Editing a Nanobody Against an LSM Domain Protein

The starting design was a 126-residue nanobody that lay against the strands of an LSM domain protein, using CDR2, CDR3 and part of its framework. Every structure and binding outcome here was computed, and none was measured.

Target sequence: MTYDEVKRFLHKKIIVTDIDGNRIKGIFTNTVSEYDTSSGKEEIELDAGKVFYGIPLDEIKDIIEIK

Starting nanobody: QVQLQESGGGLVAAGGSLRLSCAASGNTSNLKGMGWYRQAPGKERELVASIHKLYITAYADSVKGRFTISRDNAKNTVYLAMASLKPEDTAVYYCAANLESSNEFIPPPEEEYDYWGQGTQVTVSS

Computed backbone of the complex, before any changes:
Amino acid sequence: MTYDEVKRFLHKKIIVTDIDGNRIKGIFTNTVSEYDTSSGKEEIELDAGKVFYGIPLDEIKDIIEIK
Amino acid sequence: QVQLQESGGGLVAAGGSLRLSCAASGNTSNLKGMGWYRQAPGKERELVASIHKLYITAYADSVKGRFTISRDNAKNTVYLAMASLKPEDTAVYYCAANLESSNEFIPPPEEEYDYWGQGTQVTVSS
Repeated sequence: MTYDEVKRFLHKKIIVTDIDGNRIKGIFTNTVSEYDTSSGKEEIELDAGKVFYGIPLDEIKDIIEIK
Repeated sequence: QVQLQESGGGLVAAGGSLRLSCAASGNTSNLKGMGWYRQAPGKERELVASIHKLYITAYADSVKGRFTISRDNAKNTVYLAMASLKPEDTAVYYCAANLESSNEFIPPPEEEYDYWGQGTQVTVSS
């Protein structure tokens, strides 16, 4: 939910669980400041190969690292 | 029912920009997500971008960094800002929306979108 909570997962393959229970898998490639996002919120960026996700920090319930 | 109306398509030179709009009307309170798909002649329809729960976004690899999806909740309208357009971006662009779903994937599979617009042509000249 905060940058300090997520930063240890940078460059890791992860599963994000959002606040509604949806799961999003990808490589955590970057953080994006609130000034550079369409949401107006700080986000993380996930690379899932054919798809890239932008996920606001306040939409994240939990993160697990996977192989 | 929900109706989706696209606008903003047209002819543009390579390297140019366009902004597509998709206005949703009708019973929009149960929409879970909205997005853009495109279909070029002789190709399968593909995801371009989606916005889920207002702000979780997804982008196809081919458009990441060039296209930006956004939402104006007051107008029930989703936008696709397209920059650095290439001839391979030439396609009919479709707005799509899905109802509340138990599907755990974002975006959902294409077949789970409940509503589709009529499409707007984007043509990028070389």

Residues are numbered sequentially along each chain, not by an antibody scheme, and belong to the nanobody unless marked as the target's.

In CDR2, T57 and Y59 made backbone hydrogen bonds with target G54 and F52, I56 rested on target D18, I24 and I55, and K53 formed a salt bridge with target D20. In CDR3, E104 bonded to target R23, while I106 and P107 lay across target N22, I24 and Y53. Framework residues D61, K64 and I69 bonded to target K50, E45 and S38, respectively. Each step edited the working design, the best found so far, and was compared with it.

Step 1 combined I56G and I106V. I56 had packed against target D18, I24 and I55, and I106 against target N22 and I24. Predicted binding deteriorated sharply, and the edits were dropped. The variant could not be placed reliably on the target. Both edits removed hydrocarbon from around target I24, a plausible cause, although their effects could not be separated.

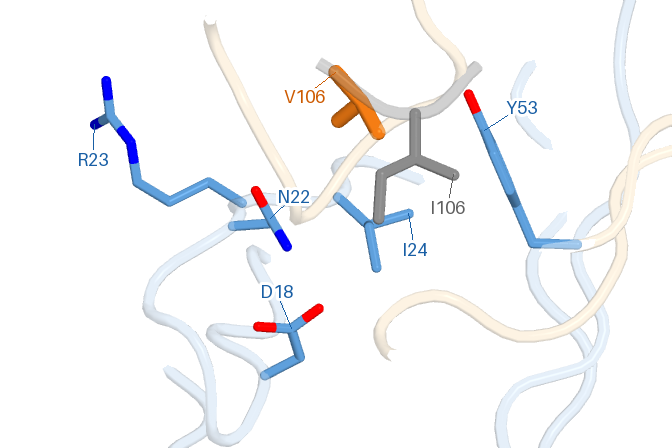
I106V, overlaid on the earlier pose near target N22, I24 and Y53, with the old side chain gray, the new one orange and target residues blue. Only one of the repeated predictions is pictured each time, with dashes for its possible hydrogen bonds; some don't hold up in repeat predictions, and the text doesn't count them.

Step 2 made Y55F and A58M. Y55 had brushed several residues, including target S39 and P56, and A58 had rested on target Y53. For this binder, the pair was predicted to be neutral, and it was not kept. F55 still made only light contact, while M58 reached target V51 as well as Y53. Apparently neither the lost hydroxyl nor the added packing mattered much.

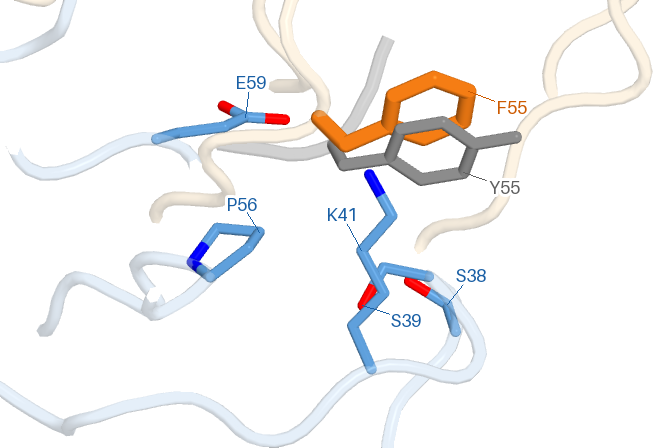
Y55F beside target S39, P56 and E59.

Step 3 was I106L. I106 had packed against target N22 and I24, with a backbone hydrogen bond to target Y53. The computed verdict was a gain, and L106 entered the working design. It kept those contacts and added a backbone hydrogen bond with target R23. Moving the side-chain branch away from the main chain may have let the loop settle against the target strand.

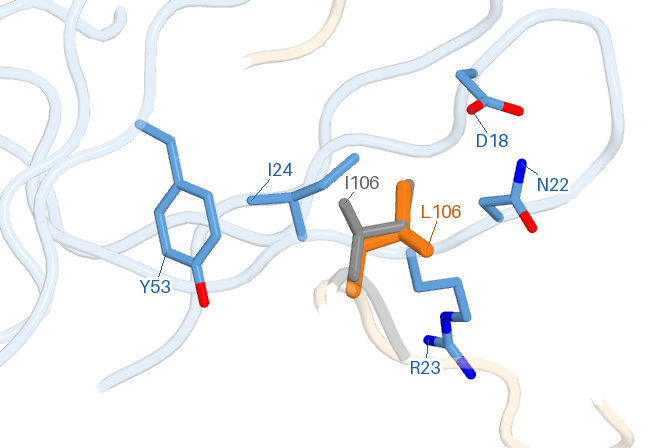
I106L among target N22, R23, I24 and Y53.

Step 4 paired L54T with F105W. L54 had lain against target D18, I19 and D20, and F105 against target R23 and K25. Predicted binding improved, and both edits were carried forward. T54 now met target E59, and W105 extended its packing to target I15 and I24. A small polar residue plausibly suited the acidic surroundings, and the larger ring covered more strand surface, but neither edit could be credited alone.

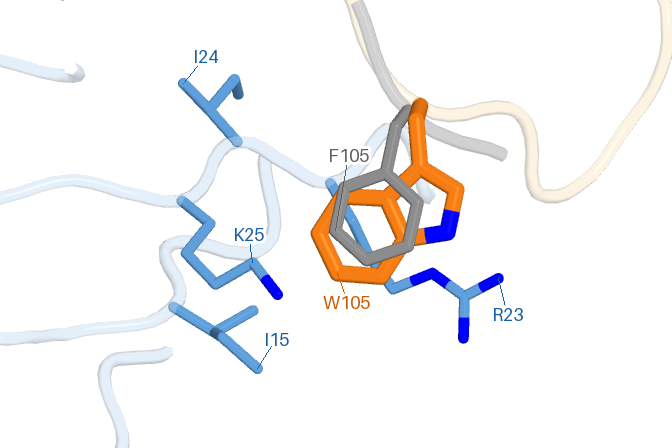
F105W against target I15, R23, I24 and K25.

Step 5 introduced N103R and E104Q. N103 had no lasting contact, and E104 shared a backbone hydrogen bond with target R23. For this binder, the edits made no clear difference to modelled binding and were set aside. R103 grazed target N22, and Q104 kept the backbone bond, suggesting that the negative charge at 104 was dispensable.

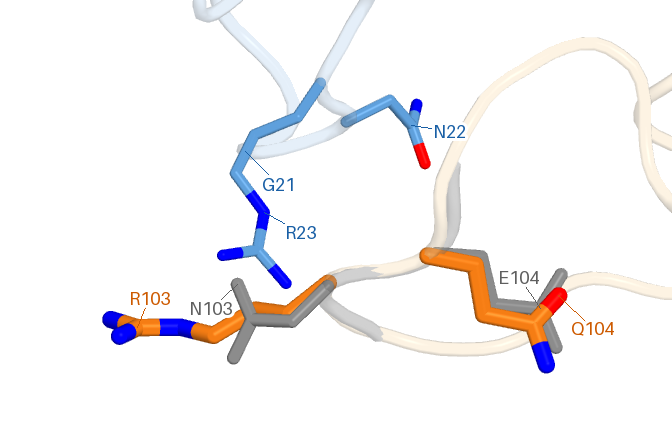
N103R and E104Q near target G21, N22 and R23.

Step 6 was Y55V, at a residue that had only skimmed target S39, G54 and P56. The computed verdict was a large loss, so Y55 stayed. V55 packed against target E59, and K32 gained a hydrogen bond to target N22, so the contacts did not explain the loss. Since phenylalanine had been tolerated, an aromatic ring here may have supported the shape of CDR2.

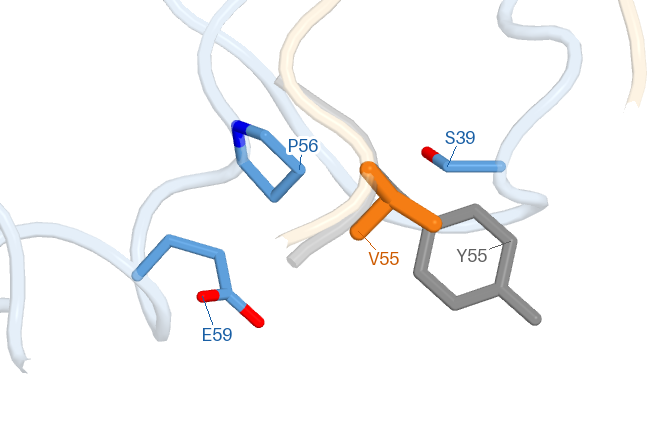
Y55V beside target S39, P56 and E59.

Step 7 joined I56L with Y59F. I56 had contacted target D18 and I55, and the backbone of Y59 had bonded to target F52. Predicted binding fell far below that of the working design, and both edits were discarded. No dependable pose emerged. Phenylalanine can make the same backbone bond as tyrosine, which cast suspicion on the altered shape at 56 without proving it responsible.

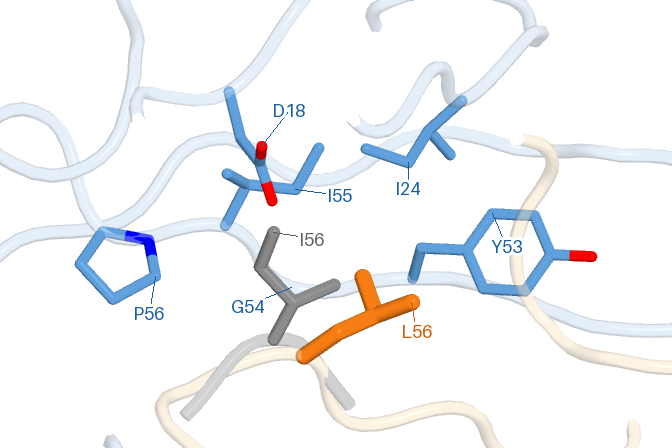
I56L near target D18, I24 and I55.

Step 8 was T54I, where threonine had packed against target E59. For this binder, the edit was predicted to hinder binding, and T54 remained. I54 hardly reached target E59, although I56 and K64 gained packing on target I24 and E45, respectively. Threonine and isoleucine branch alike, so the result suggested that this acidic patch preferred the smaller side chain or its hydroxyl.

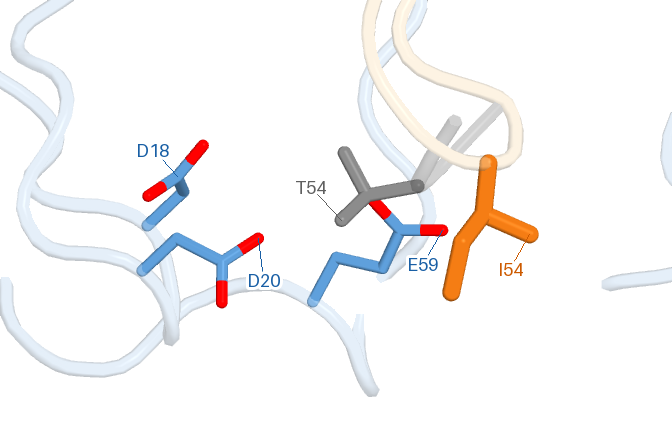
T54I among target D18, D20 and E59.

Step 9 made N103S and E104P. N103 had no stable partner, and E104 held its backbone bond with target R23. The verdict was a predicted gain, and both edits were adopted. S103 also lacked a steady contact, while P104 kept the bond and packed against target R23. Proline may also have stiffened the loop in a useful shape, although a contribution from S103 could not be excluded.

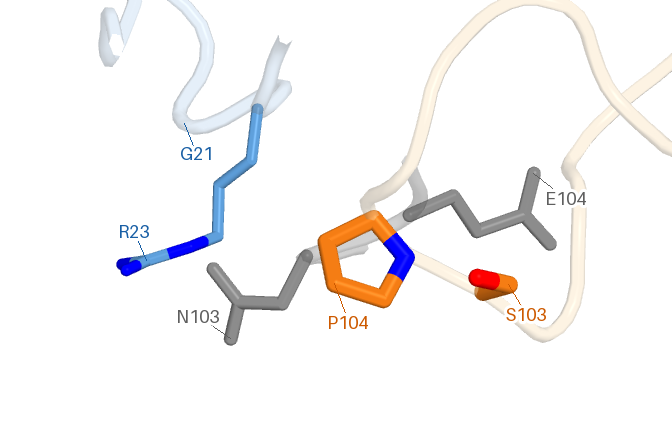
N103S and E104P near target G21 and R23.

Step 10 was K32F, at a CDR1 residue with no persistent target contact. Modelled binding deteriorated, and K32 was retained. F32 only brushed target N22. The edit probably put a hydrophobic ring in polar surroundings that offered it little to pack against.

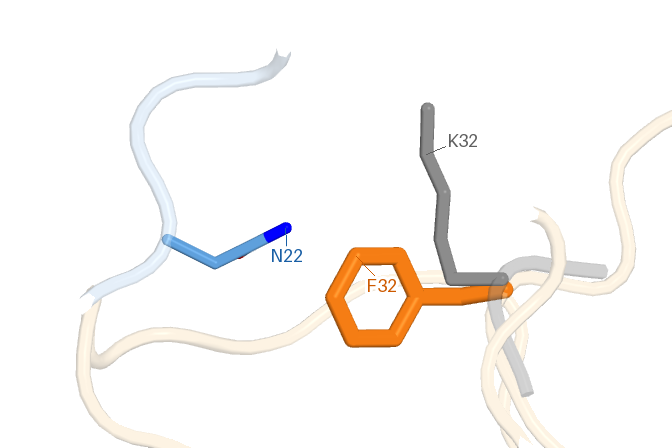
K32F beside target N22.

Step 11 combined K53R, L106F and P107Q. K53 had grazed target D20, L106 had packed against target N22 and I24, and P107 had rested on target Y53. For this binder, the set was computed to be neutral and was not kept. The new residues made similar contacts, but F106 lacked the backbone bond to target Y53. W105 lost target I15 and I24, and I56 traded target D18 for E59. Favorable and unfavorable effects may have cancelled.

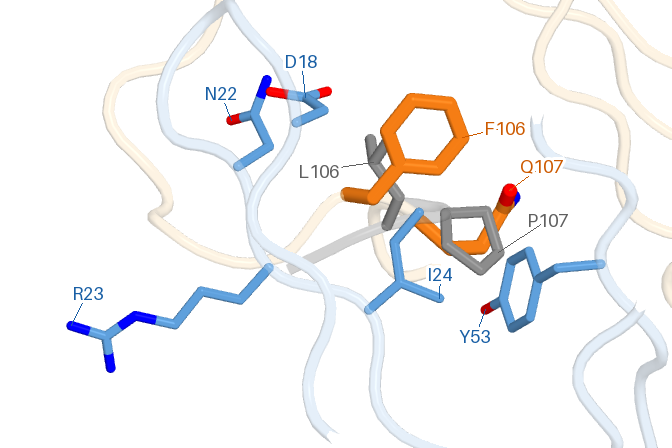
L106F and P107Q near target N22, R23, I24 and Y53.

Step 12 made T54M, W105V and L106E. T54 had hydrogen-bonded to target D18 and touched target E59, W105 had covered target I15 and R23 through K25, and L106 had lain on target N22 and I24. The computed verdict was a heavy loss, and all three were rejected. The variant had no trustworthy pose. Removing a hydroxyl, removing a broad ring and placing a charge near target I24 could each have contributed.

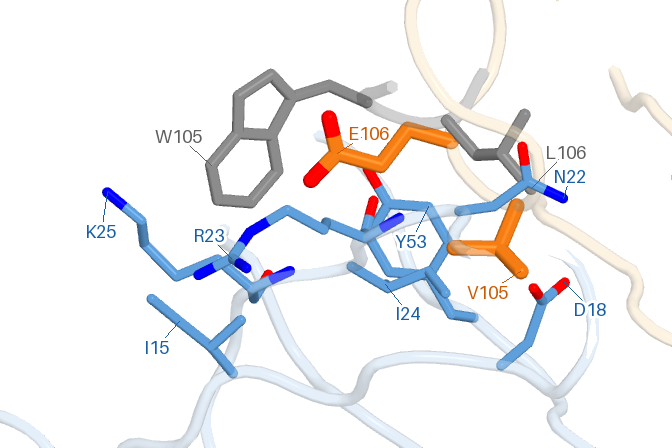
W105V and L106E, overlaid on the earlier pose near target I15, N22, R23, I24 and K25.

Step 13 brought together Y55L, I56G and L106R. Y55 had packed against target S39, while I56 and L106 both contacted target I24 and its neighbors. Predicted binding dropped steeply, leaving the working design unchanged. No reliable contacts could be assigned. Losing the ring at 55 and disturbing the nonpolar packing around target I24 were both plausible causes.

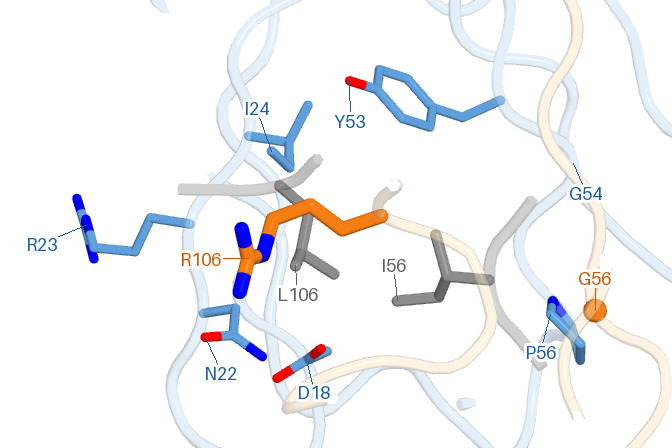
I56G and L106R near target D18, N22, I24 and Y53.

Step 14 was N98L, at a CDR3 position without steady target contact. For this binder, the edit left predicted binding about the same and was not adopted. L98 found no partner either. W105 lost its packing on target I24, suggesting that this particular contact was not essential.

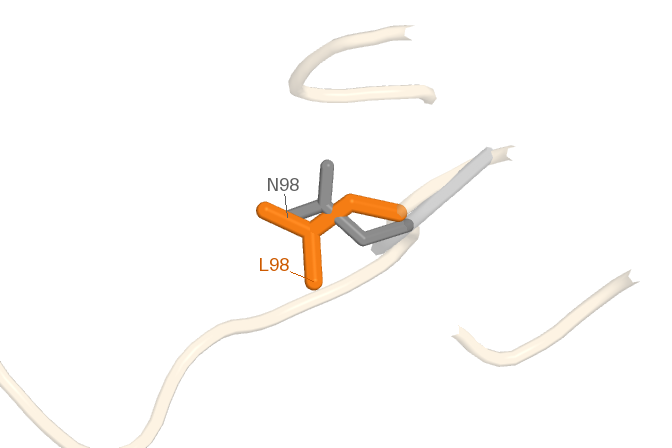
N98L, with no target residue close enough to be drawn.

Step 15 made Y55L, A58L and P104T. The old residues had rested on target S39, Y53 and R23, respectively. The verdict was a large predicted loss, and none was kept. L55 still met target S39, L58 added target V51, and T104 kept the backbone bond to target R23 while exchanging packing for another hydrogen bond. These contacts offered little explanation, though losing the aromatic ring or the rigid proline could have unsettled the loops.

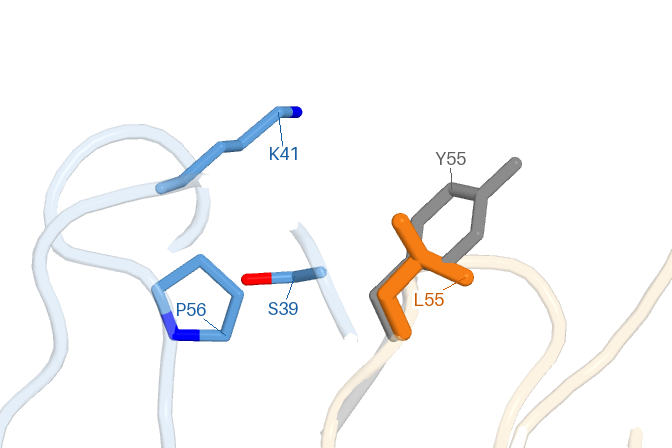
Y55L beside target S39, K41 and P56.

Step 16 combined I56V, A58L and L106Q. I56 had touched target D18, I24 and I55, A58 target Y53, and L106 target N22, R23, I24 and Y53. Modelled binding deteriorated greatly, and the edits were dropped. V56 met target E59 instead, L58 added target V51, and Q106 merely grazed target Y53. Both CDR3 backbone bonds to target R23 disappeared, and W105 shifted from target I15 toward D18 and N22. Weaker hydrophobic packing may have let CDR3 slip along the strand.

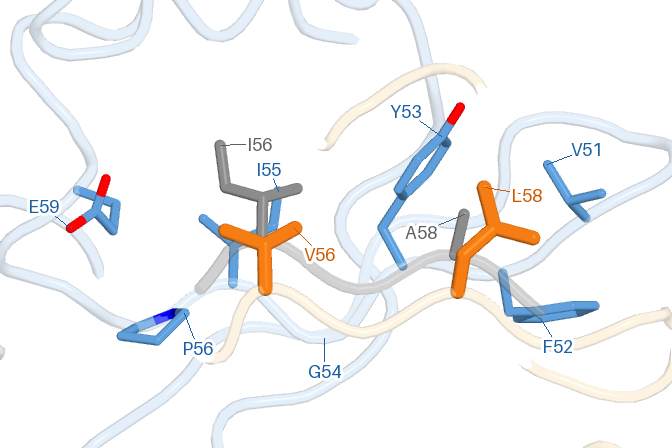
I56V and A58L near target V51, Y53, I55 and E59.

Step 17 made K53N, Y59S and L106F. K53 had lightly touched target D20, Y59 had bonded to the backbone of target F52, and L106 had packed against target N22 and I24. For this binder, the set was predicted to help binding, and all three were carried forward. N53 had no steady contact, S59 kept its bond and packed against target F52, and F106 gained packing on target Y53 while losing the backbone bond to it. H52 also met target D20, though D61 and W105 each lost some packing. Because F106 had appeared in the neutral step 11, the gain probably depended on the accompanying edits.

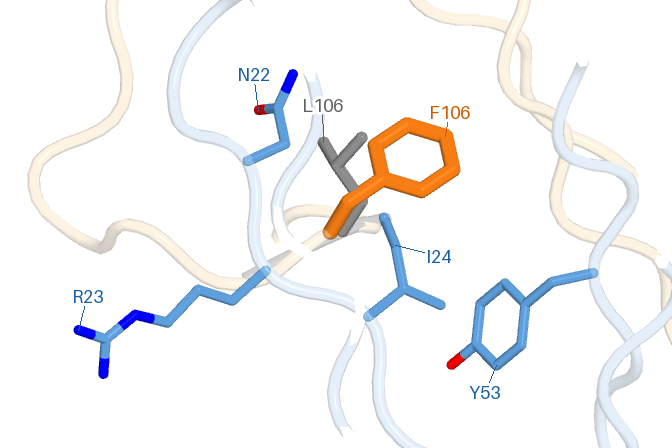
L106F among target N22, R23, I24 and Y53.

Step 18 paired K32F with the reversion S59Y. K32 by now formed a salt bridge with target D20, and S59 both bonded to and packed against target F52. The computed verdict was a large loss, and neither edit was kept. F32 only skimmed target N22, and Y59 kept just the backbone bond. F106 gained a backbone bond to target Y53, but H52 lost target D20 and T54 lost its hydrogen bond to target D18. Disruption at this acidic patch was a likely cause, consistent with step 10, although S59Y may have added to it.

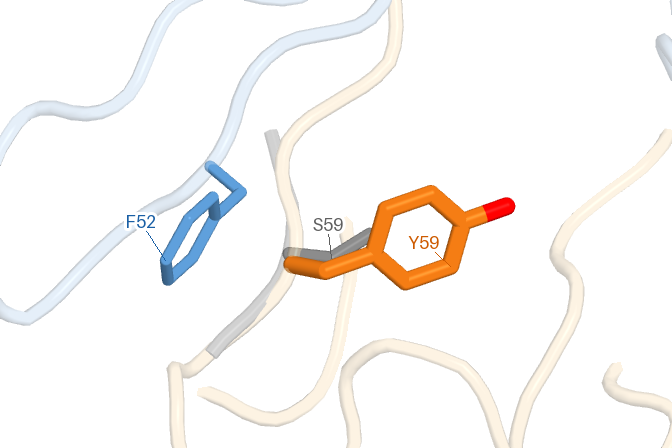
S59Y beside target F52.

The best design overall came from step 17 and was predicted to bind far better than the start, with a confidently modelled interface. It carried K53N, L54T, Y59S, N103S, E104P, F105W and I106F, the last by way of leucine.

Final nanobody: QVQLQESGGGLVAAGGSLRLSCAASGNTSNLKGMGWYRQAPGKERELVASIHNTYITASADSVKGRFTISRDNAKNTVYLAMASLKPEDTAVYYCAANLESSSPWFPPPEEEYDYWGQGTQVTVSS

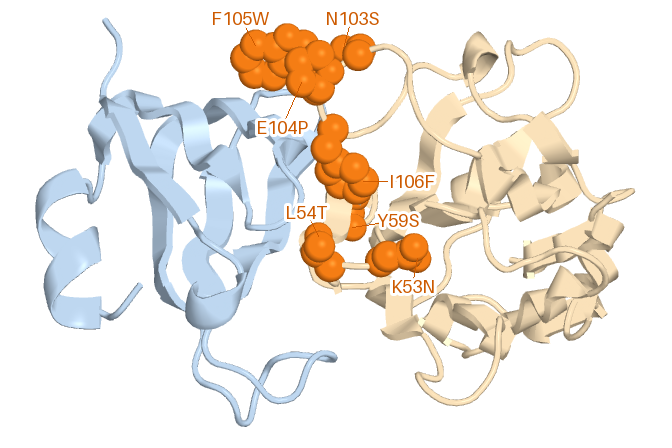
The final complex, with the target pale blue, the nanobody pale orange and side chains that differ from the start as orange spheres.

The predictions favored a binder that made backbone bonds to the target's strands, through positions 57 and 59 to target G54 and F52, and through 104 and 106 to target R23, with framework D61 and K64 holding target K50 and E45. Around target I24, they favored isoleucine at 56 and leucine or phenylalanine at 106. Proline at 104, tryptophan at 105 and serine at 59 suited the strand surface, although each arrived with other edits. The acidic patch of target D18, D20 and E59 was best matched by a small polar threonine at 54 and a positive lysine at 32, and position 55 appeared to need an aromatic ring despite its light contact.

The clearest things to avoid were valine at 55, isoleucine at 54 and phenylalanine at 32, each of which weakened predicted binding alone. The predictions also strongly disfavored every combination that replaced I56, put leucine at 55, shrank W105 to valine, or made position 106 smaller, polar or charged.